A phenylalanine one step from the end of the chain marks one edge of this binding site, beside a largely hydrophobic stretch of β-strands. The target is a YCII-related domain-containing protein from Streptosporangiaceae, and the design is a 74-residue minibinder. All structures and binding effects here are computed, and only experiments could confirm them.

Target sequence: MRYLVSVIDDKSNPGSTDRQPAISAFNERLIAEGYWVFAGGLADTDAATVIDNRGEQAVFSDGPFVESKEYLAGVWVWEAPDLDVALKLAAEASKVCDRKIEVRPFQ

Starting binder: SANHEPFDSNELRELIAMAAEILASGEYSPGFLDDFIGFIRQEAERAGNEERLREVEELYGRFLEAVAERERRQ

The two are predicted to dock like this:
Amino acid sequence: MRYLVSVIDDKSNPGSTDRQPAISAFNERLIAEGYWVFAGGLADTDAATVIDNRGEQAVFSDGPFVESKEYLAGVWVWEAPDLDVALKLAAEASKVCDRKIEVRPFQ
Amino acid sequence: SANHEPFDSNELRELIAMAAEILASGEYSPGFLDDFIGFIRQEAERAGNEERLREVEELYGRFLEAVAERERRQ
């Protein structure tokens, strides 16, 4: 069974600590154990991507009522025998990334 | 690993929808989204799913336009 695994970050959480070594080791373990199908936006991608620090003329939207804005920081696709295994892996991933993890089974 | 079964048409649609949602959000690393769309393309090819492959290529075209626009806005 395949799972779409999203790494969720929160704009109220200011910068991240350097999680790259732990994320890389976790990915190596996922690969070695046969769970890894895809990973992106995480330590095993080119982390040289800087979205932008430019001064911003247009401030974000207004209309929507938003207390806190969560955004997608990374994605995995896993192959696991069942949801219980996927959720155990997700709990580990949450600690490794220091971020919320969402797990969605594919049909 | 490449040791997984091919993605079916519904799974490919879900992957394409997520990539499109990320693109529309504007909050992504260009390198990441390029890799993710590339992964979806490979899986559509592997599945022999020409409809999903056309959709992925259209999505990739929109991605390239968005990245080019970002670079112009310096």

The binder's N-terminal loop runs past the target's Arg2, its first helix lies against Phe106, Leu4 and Leu72, and its second helix covers the area around Phe38. Each mutant is compared with the parent, meaning the best design so far.

The first mutant pairs E14R with E27D. The binder's Glu14 rests against the target's Phe106, while Glu27, in a loop, only grazes Tyr71 and Leu72. The pair is computed to be strongly unfavorable, leaving no reliable bound structure. Reversing a charge seems more disruptive than shortening a peripheral side chain, but the two effects cannot be separated.

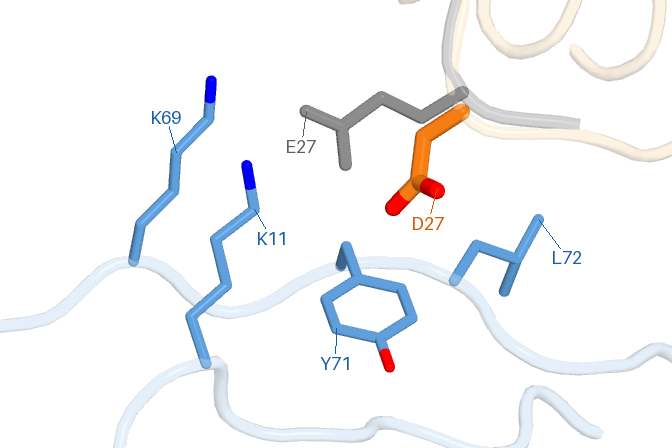
E27D near the target's Lys69, Tyr71 and Leu72, with the old side chain in gray, the new one in orange and target residues in blue. Here and below, any dashes link polar atoms that lie close in one sampled model; the description keeps to bonds found in a majority of the models.

E14N replaces that same glutamate against Phe106 with a shorter, neutral amide. This mutant is predicted to bind much more weakly, with no clear placement on the target. Asparagine may lack the reach or the charge that suits this spot near the target's C-terminus.

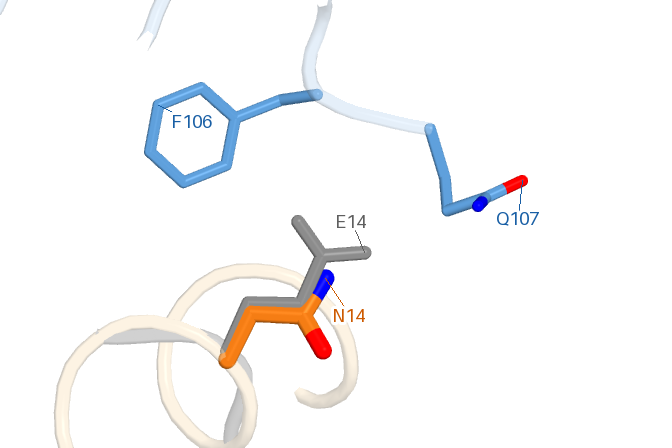
E14N beside the target's Phe106 and Gln107.

E11W changes a first-helix glutamate that forms a salt bridge with the target's Arg2 and leans on Phe106. The edit is computed to be highly unfavorable, and the binding mode becomes uncertain. Tryptophan could in principle stack on either residue, but it gives up the charge pair and probably needs more room.

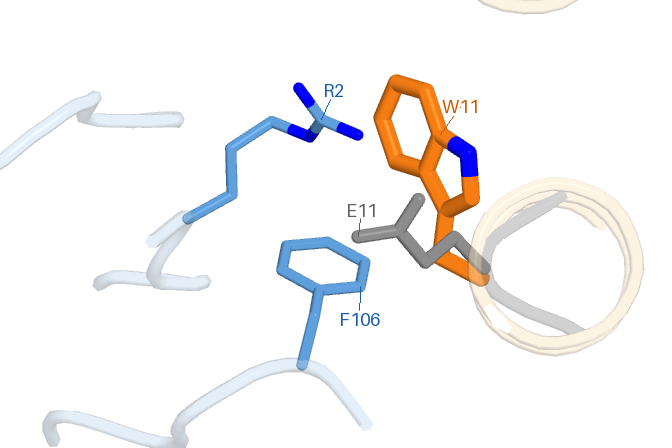
E11W with the target's Arg2 and Phe106.

F39Y adds a hydroxyl to a second-helix ring that lies on the target's Val37 and Phe38. Predicted binding is far weaker, and no dependable complex emerges. A hydroxyl is costly to bury without a hydrogen-bond partner, which may be the difficulty here.

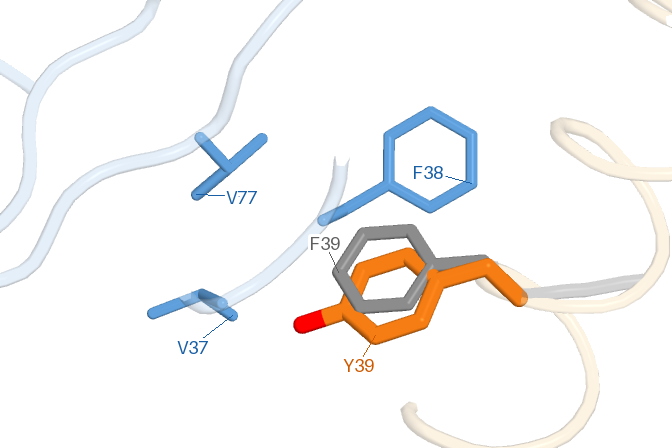
F39Y near the target's Val37, Phe38 and Val77.

F7Y makes the same substitution in the N-terminal loop, where Phe7 nestles among the target's Arg2, Val37, Val77 and Phe106. It is computed to be very unfavorable, with the binder's position left unresolved. This enclosure probably has little room for an added polar group.

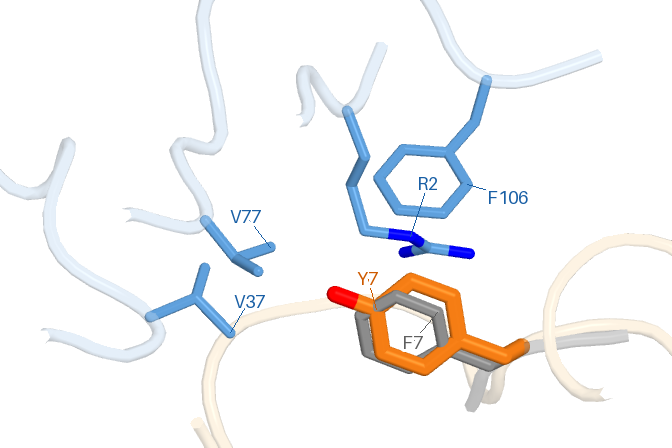
F7Y among the target's Arg2, Val37, Val77 and Phe106.

In F36M, a second-helix ring that contacts the target's Phe38 and Val75 becomes a flexible chain. The mutant is predicted to bind far more weakly and has no trustworthy docking. Methionine is also hydrophobic, so the shape and rigidity of the ring seem to matter.

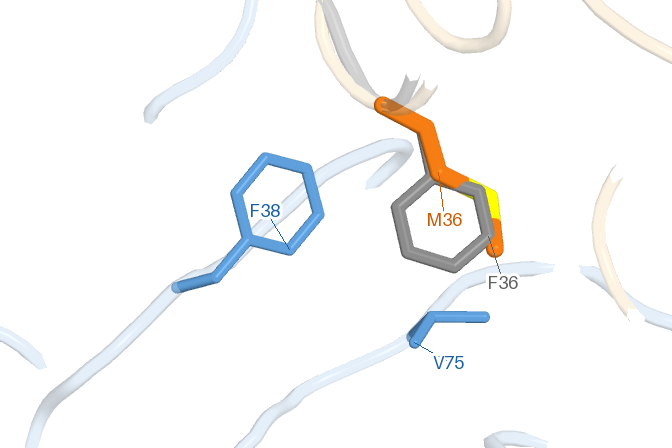
F36M beside the target's Phe38 and Val75.

D35T and F39S come together. The binder's Asp35 just brushes the target's Phe38, whereas Phe39 covers both Val37 and Phe38. The combination is computed to be strongly unfavorable, without a well-defined complex. Serine would uncover the patch, and like tyrosine it brings a hydroxyl to a nonpolar spot, though D35T may share the blame.

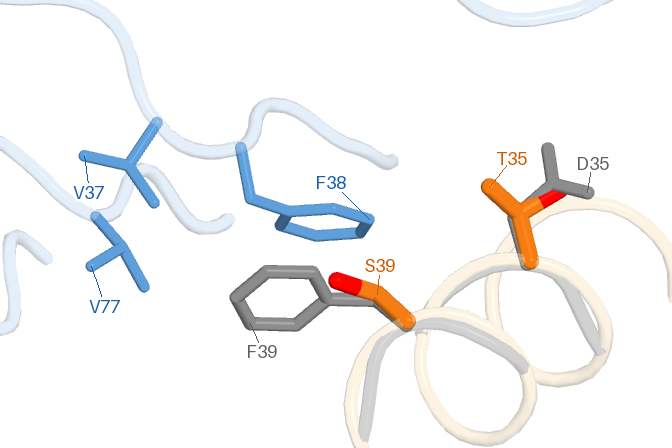
D35T and F39S near the target's Val37, Phe38 and Val77.

F7E puts an acid in place of the ring held by the target's Arg2, Val37, Val77 and Phe106. Binding is predicted to be much weaker, and no convincing arrangement is found. Glutamate might pair with Arg2, but it would also press a charge against the valines. Together with F7Y, this suggests that the position needs a wholly nonpolar side chain.

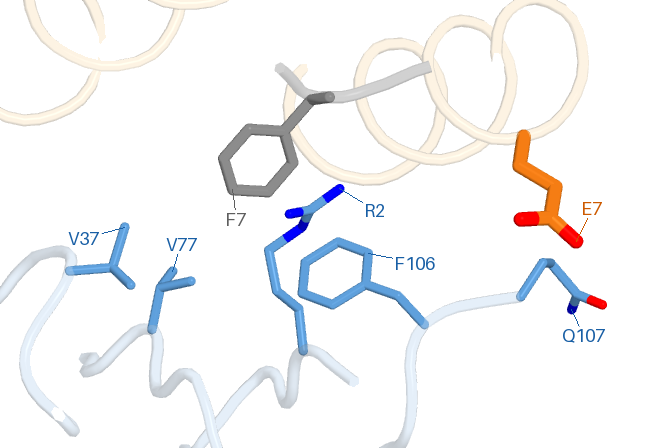
F7E among the target's Arg2, Val37, Val77 and Phe106.

E14S trims the glutamate on the target's Phe106 to a small polar stub. The computed effect is very unfavorable, and the binder has no assured position. Serine, like asparagine, offers neither glutamate's length nor its charge.

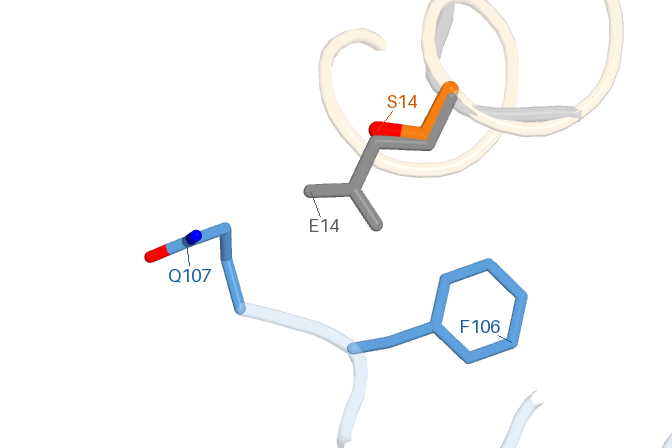
E14S beside the target's Phe106 and Gln107.

The next mutant combines F7Y, at the ring beside the target's Arg2, with F32N. The binder's Phe32 lies across Phe38, Gly40, Gly41 and Val75, where the glycines leave room for a ring to approach the strand's backbone. The mutant is predicted to bind far more weakly, with no credible bound model. Asparagine would probably cover that surface poorly, but F7Y is damaging enough alone to account for the result.

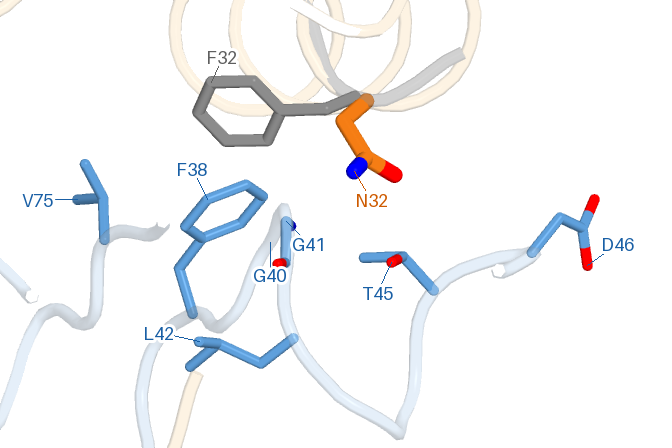
F32N over the target's Phe38, Gly40, Gly41 and Val75.

E14K and I22H alter the first helix, where Glu14 meets the target's Phe106 and Ile22 meets Leu72. Together they are computed to be highly unfavorable, and the interface cannot be placed reliably. Every replacement of Glu14 has removed its negative charge, a plausible common cause, although a polar histidine against Leu72 could also hurt.

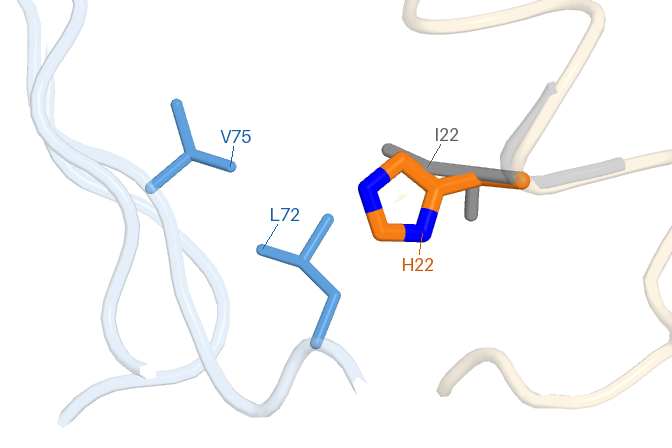
I22H near the target's Leu72 and Val75.

M18F is paired with F39Y. The binder's Met18 touches the target's Leu4, and Phe39 sits on Val37 and Phe38. Predicted binding is again much weaker, with no settled complex. Since F39Y does the same by itself, this says little about M18F.

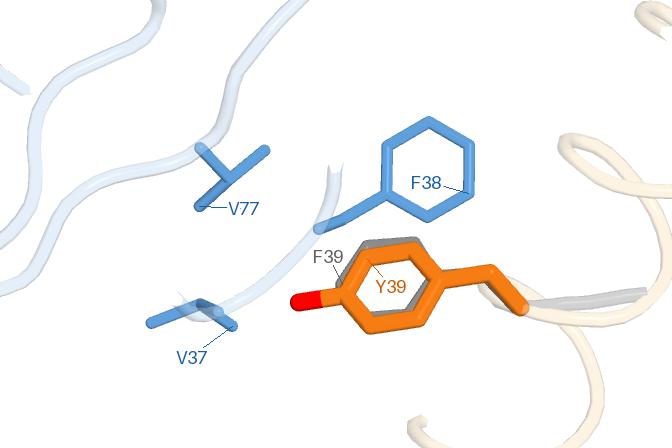
F39Y with the target's Val37, Phe38 and Val77.

P30R changes a proline at the start of the second helix that has no lasting contact with the target. The edit is computed to be favorable, and this mutant becomes the parent. Arg30 makes no lasting contact either, so the contacts do not explain the gain. An effect on the helix or on the binder's overall charge is possible.

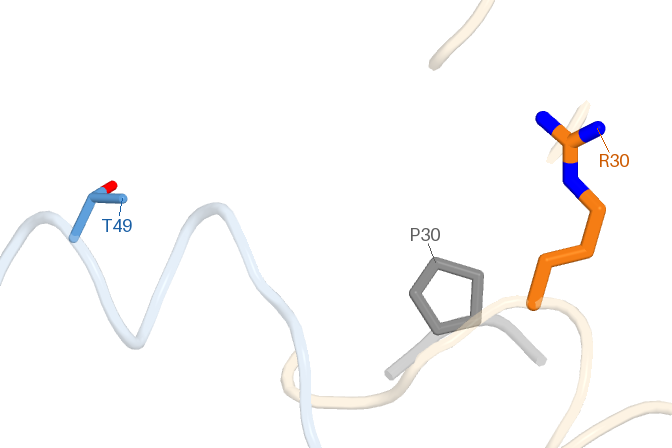
P30R with the target's Thr49.

I22F and D35F introduce rings on both helices. In this parent, Ile22 touches the target's Leu42 and Leu72, and Asp35 skims Phe38. The mutant is predicted to bind far more weakly and loses its defined placement. Either ring might crowd the interface.

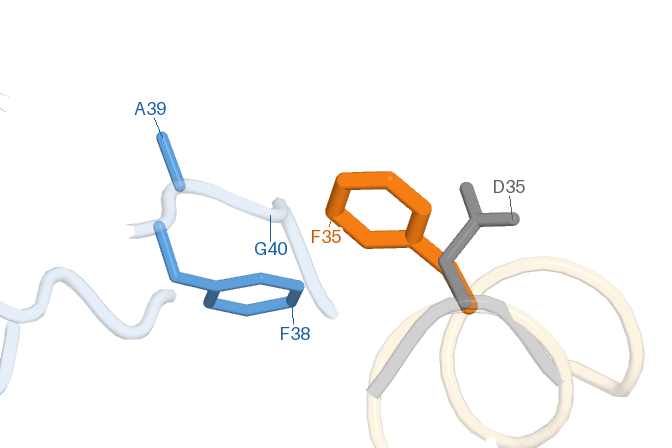
D35F near the target's Phe38, Ala39 and Gly40.

M18F now appears alone, replacing a methionine that in this parent contacts the target's Leu4 and Val75. The mutant is predicted to bind more tightly, and the edit is carried forward with P30R. Phe18 meets the same residues, so the likely benefit is a broader, stiffer side chain filling that hydrophobic space. The earlier loss with this edit therefore probably came from F39Y.

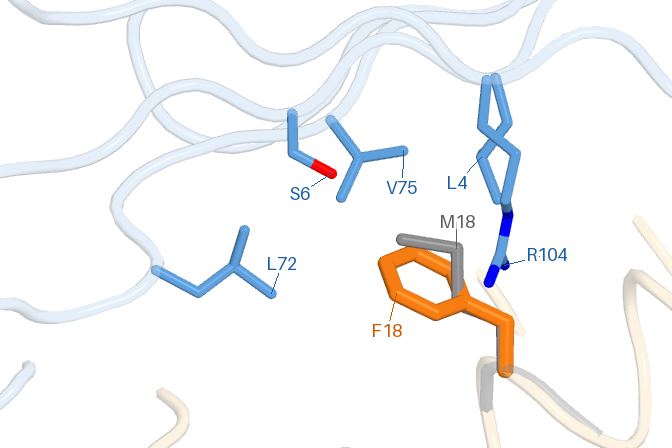
M18F among the target's Leu4, Ser6, Leu72 and Val75.

H4Y and E5L lie in the N-terminal loop, where His4 touches the target's Val37 and Glu5 hydrogen-bonds to Arg2 through its backbone. The pair is computed to be favorable, and both edits join the parent. Tyr4 keeps Val37 and also reaches Glu79, while Leu5 retains the backbone bond, which needs no particular side chain. The wider contact may help, but neither edit is tested alone.

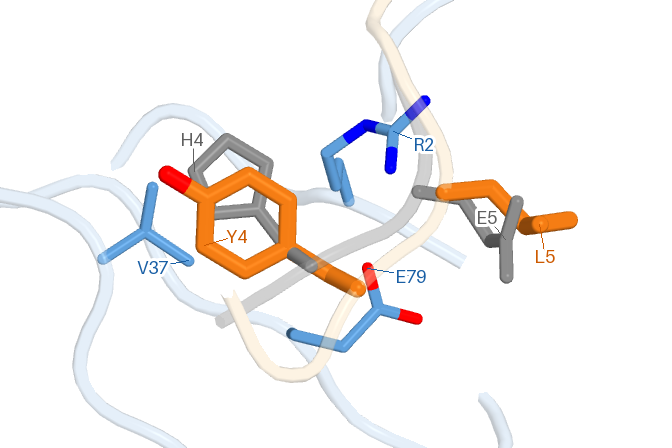
H4Y and E5L beside the target's Arg2, Val37 and Glu79.

D35F, by itself this time, replaces the aspartate at the fringe of the target's Phe38. Binding is predicted to weaken sharply, with no secure fit. So light a contact hardly explains this. The ring may intrude on nearby packing, or the aspartate may support the binder's own structure.

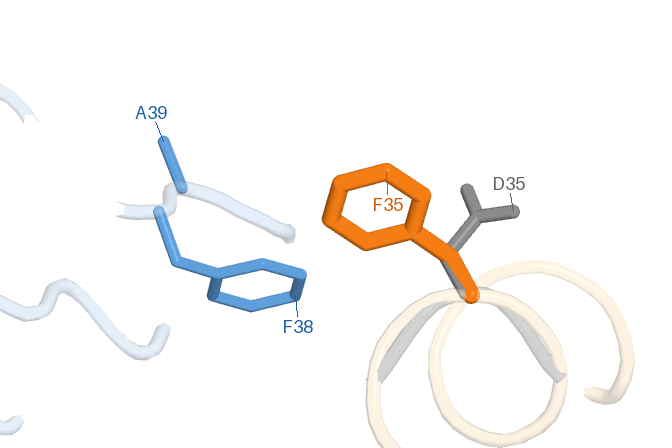
D35F beside the target's Phe38 and Ala39.

F18Y adds a hydroxyl to the ring that now contacts the target's Leu4, Leu72 and Val75. It is computed to be strongly unfavorable, and the bound arrangement becomes doubtful. A site that accepts methionine and prefers phenylalanine probably has no good place for a polar tip.

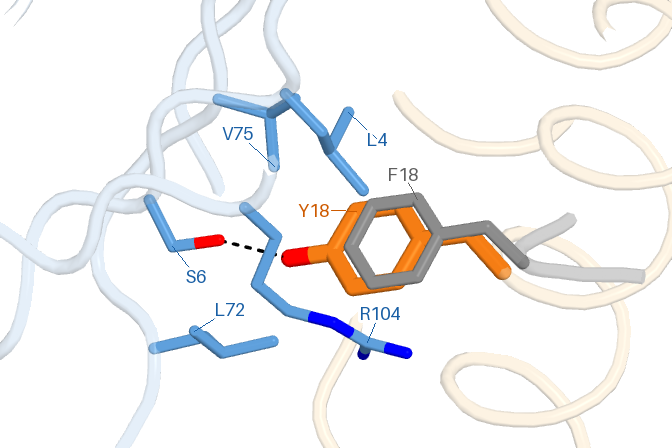
F18Y among the target's Leu4, Ser6, Leu72 and Val75.

The best design carries H4Y, E5L, M18F and P30R. It is predicted to bind much more tightly than the starting binder, with a confidently modelled interface in which Glu14 also hydrogen-bonds to the backbone of the target's Gln107.

Final binder: SANYLPFDSNELRELIAFAAEILASGEYSRGFLDDFIGFIRQEAERAGNEERLREVEELYGRFLEAVAERERRQ

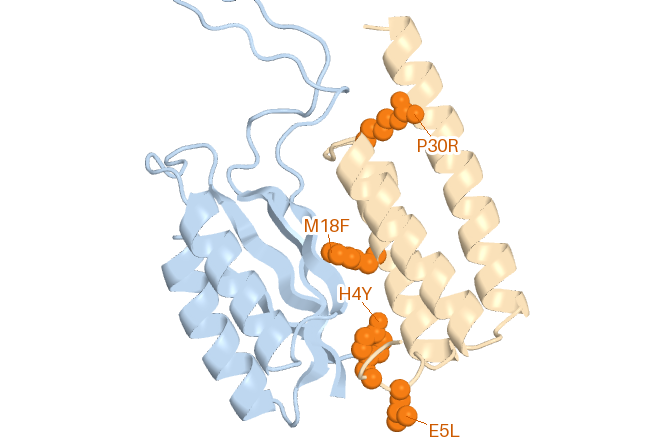
The final complex, with the target in pale blue, the binder in pale orange and the side chains that differ from the start as orange spheres.

For this target, the predictions favor a binder that lays phenylalanines across the hydrophobic strands: Phe7 between the target's Arg2, Val37 and Val77, Phe18 on Leu4, Leu72 and Val75, and Phe36 and Phe39 around Phe38. The binder's Phe32 over the glycines and Ile22 on Leu72 complete this surface, though they are changed only alongside other edits. At the edge, the predictions favor Glu11 paired with the target's Arg2, Glu14 against Phe106, and a loop whose backbone hydrogen-bonds to Arg2. They also favor arginine at binder position 30, and Tyr4 and Leu5 as a pair. They argue against tyrosine at positions 7, 18 and 39, smaller or polar replacements for the contacting rings, a bulky ring at 35, and the loss of either Glu11 or Glu14.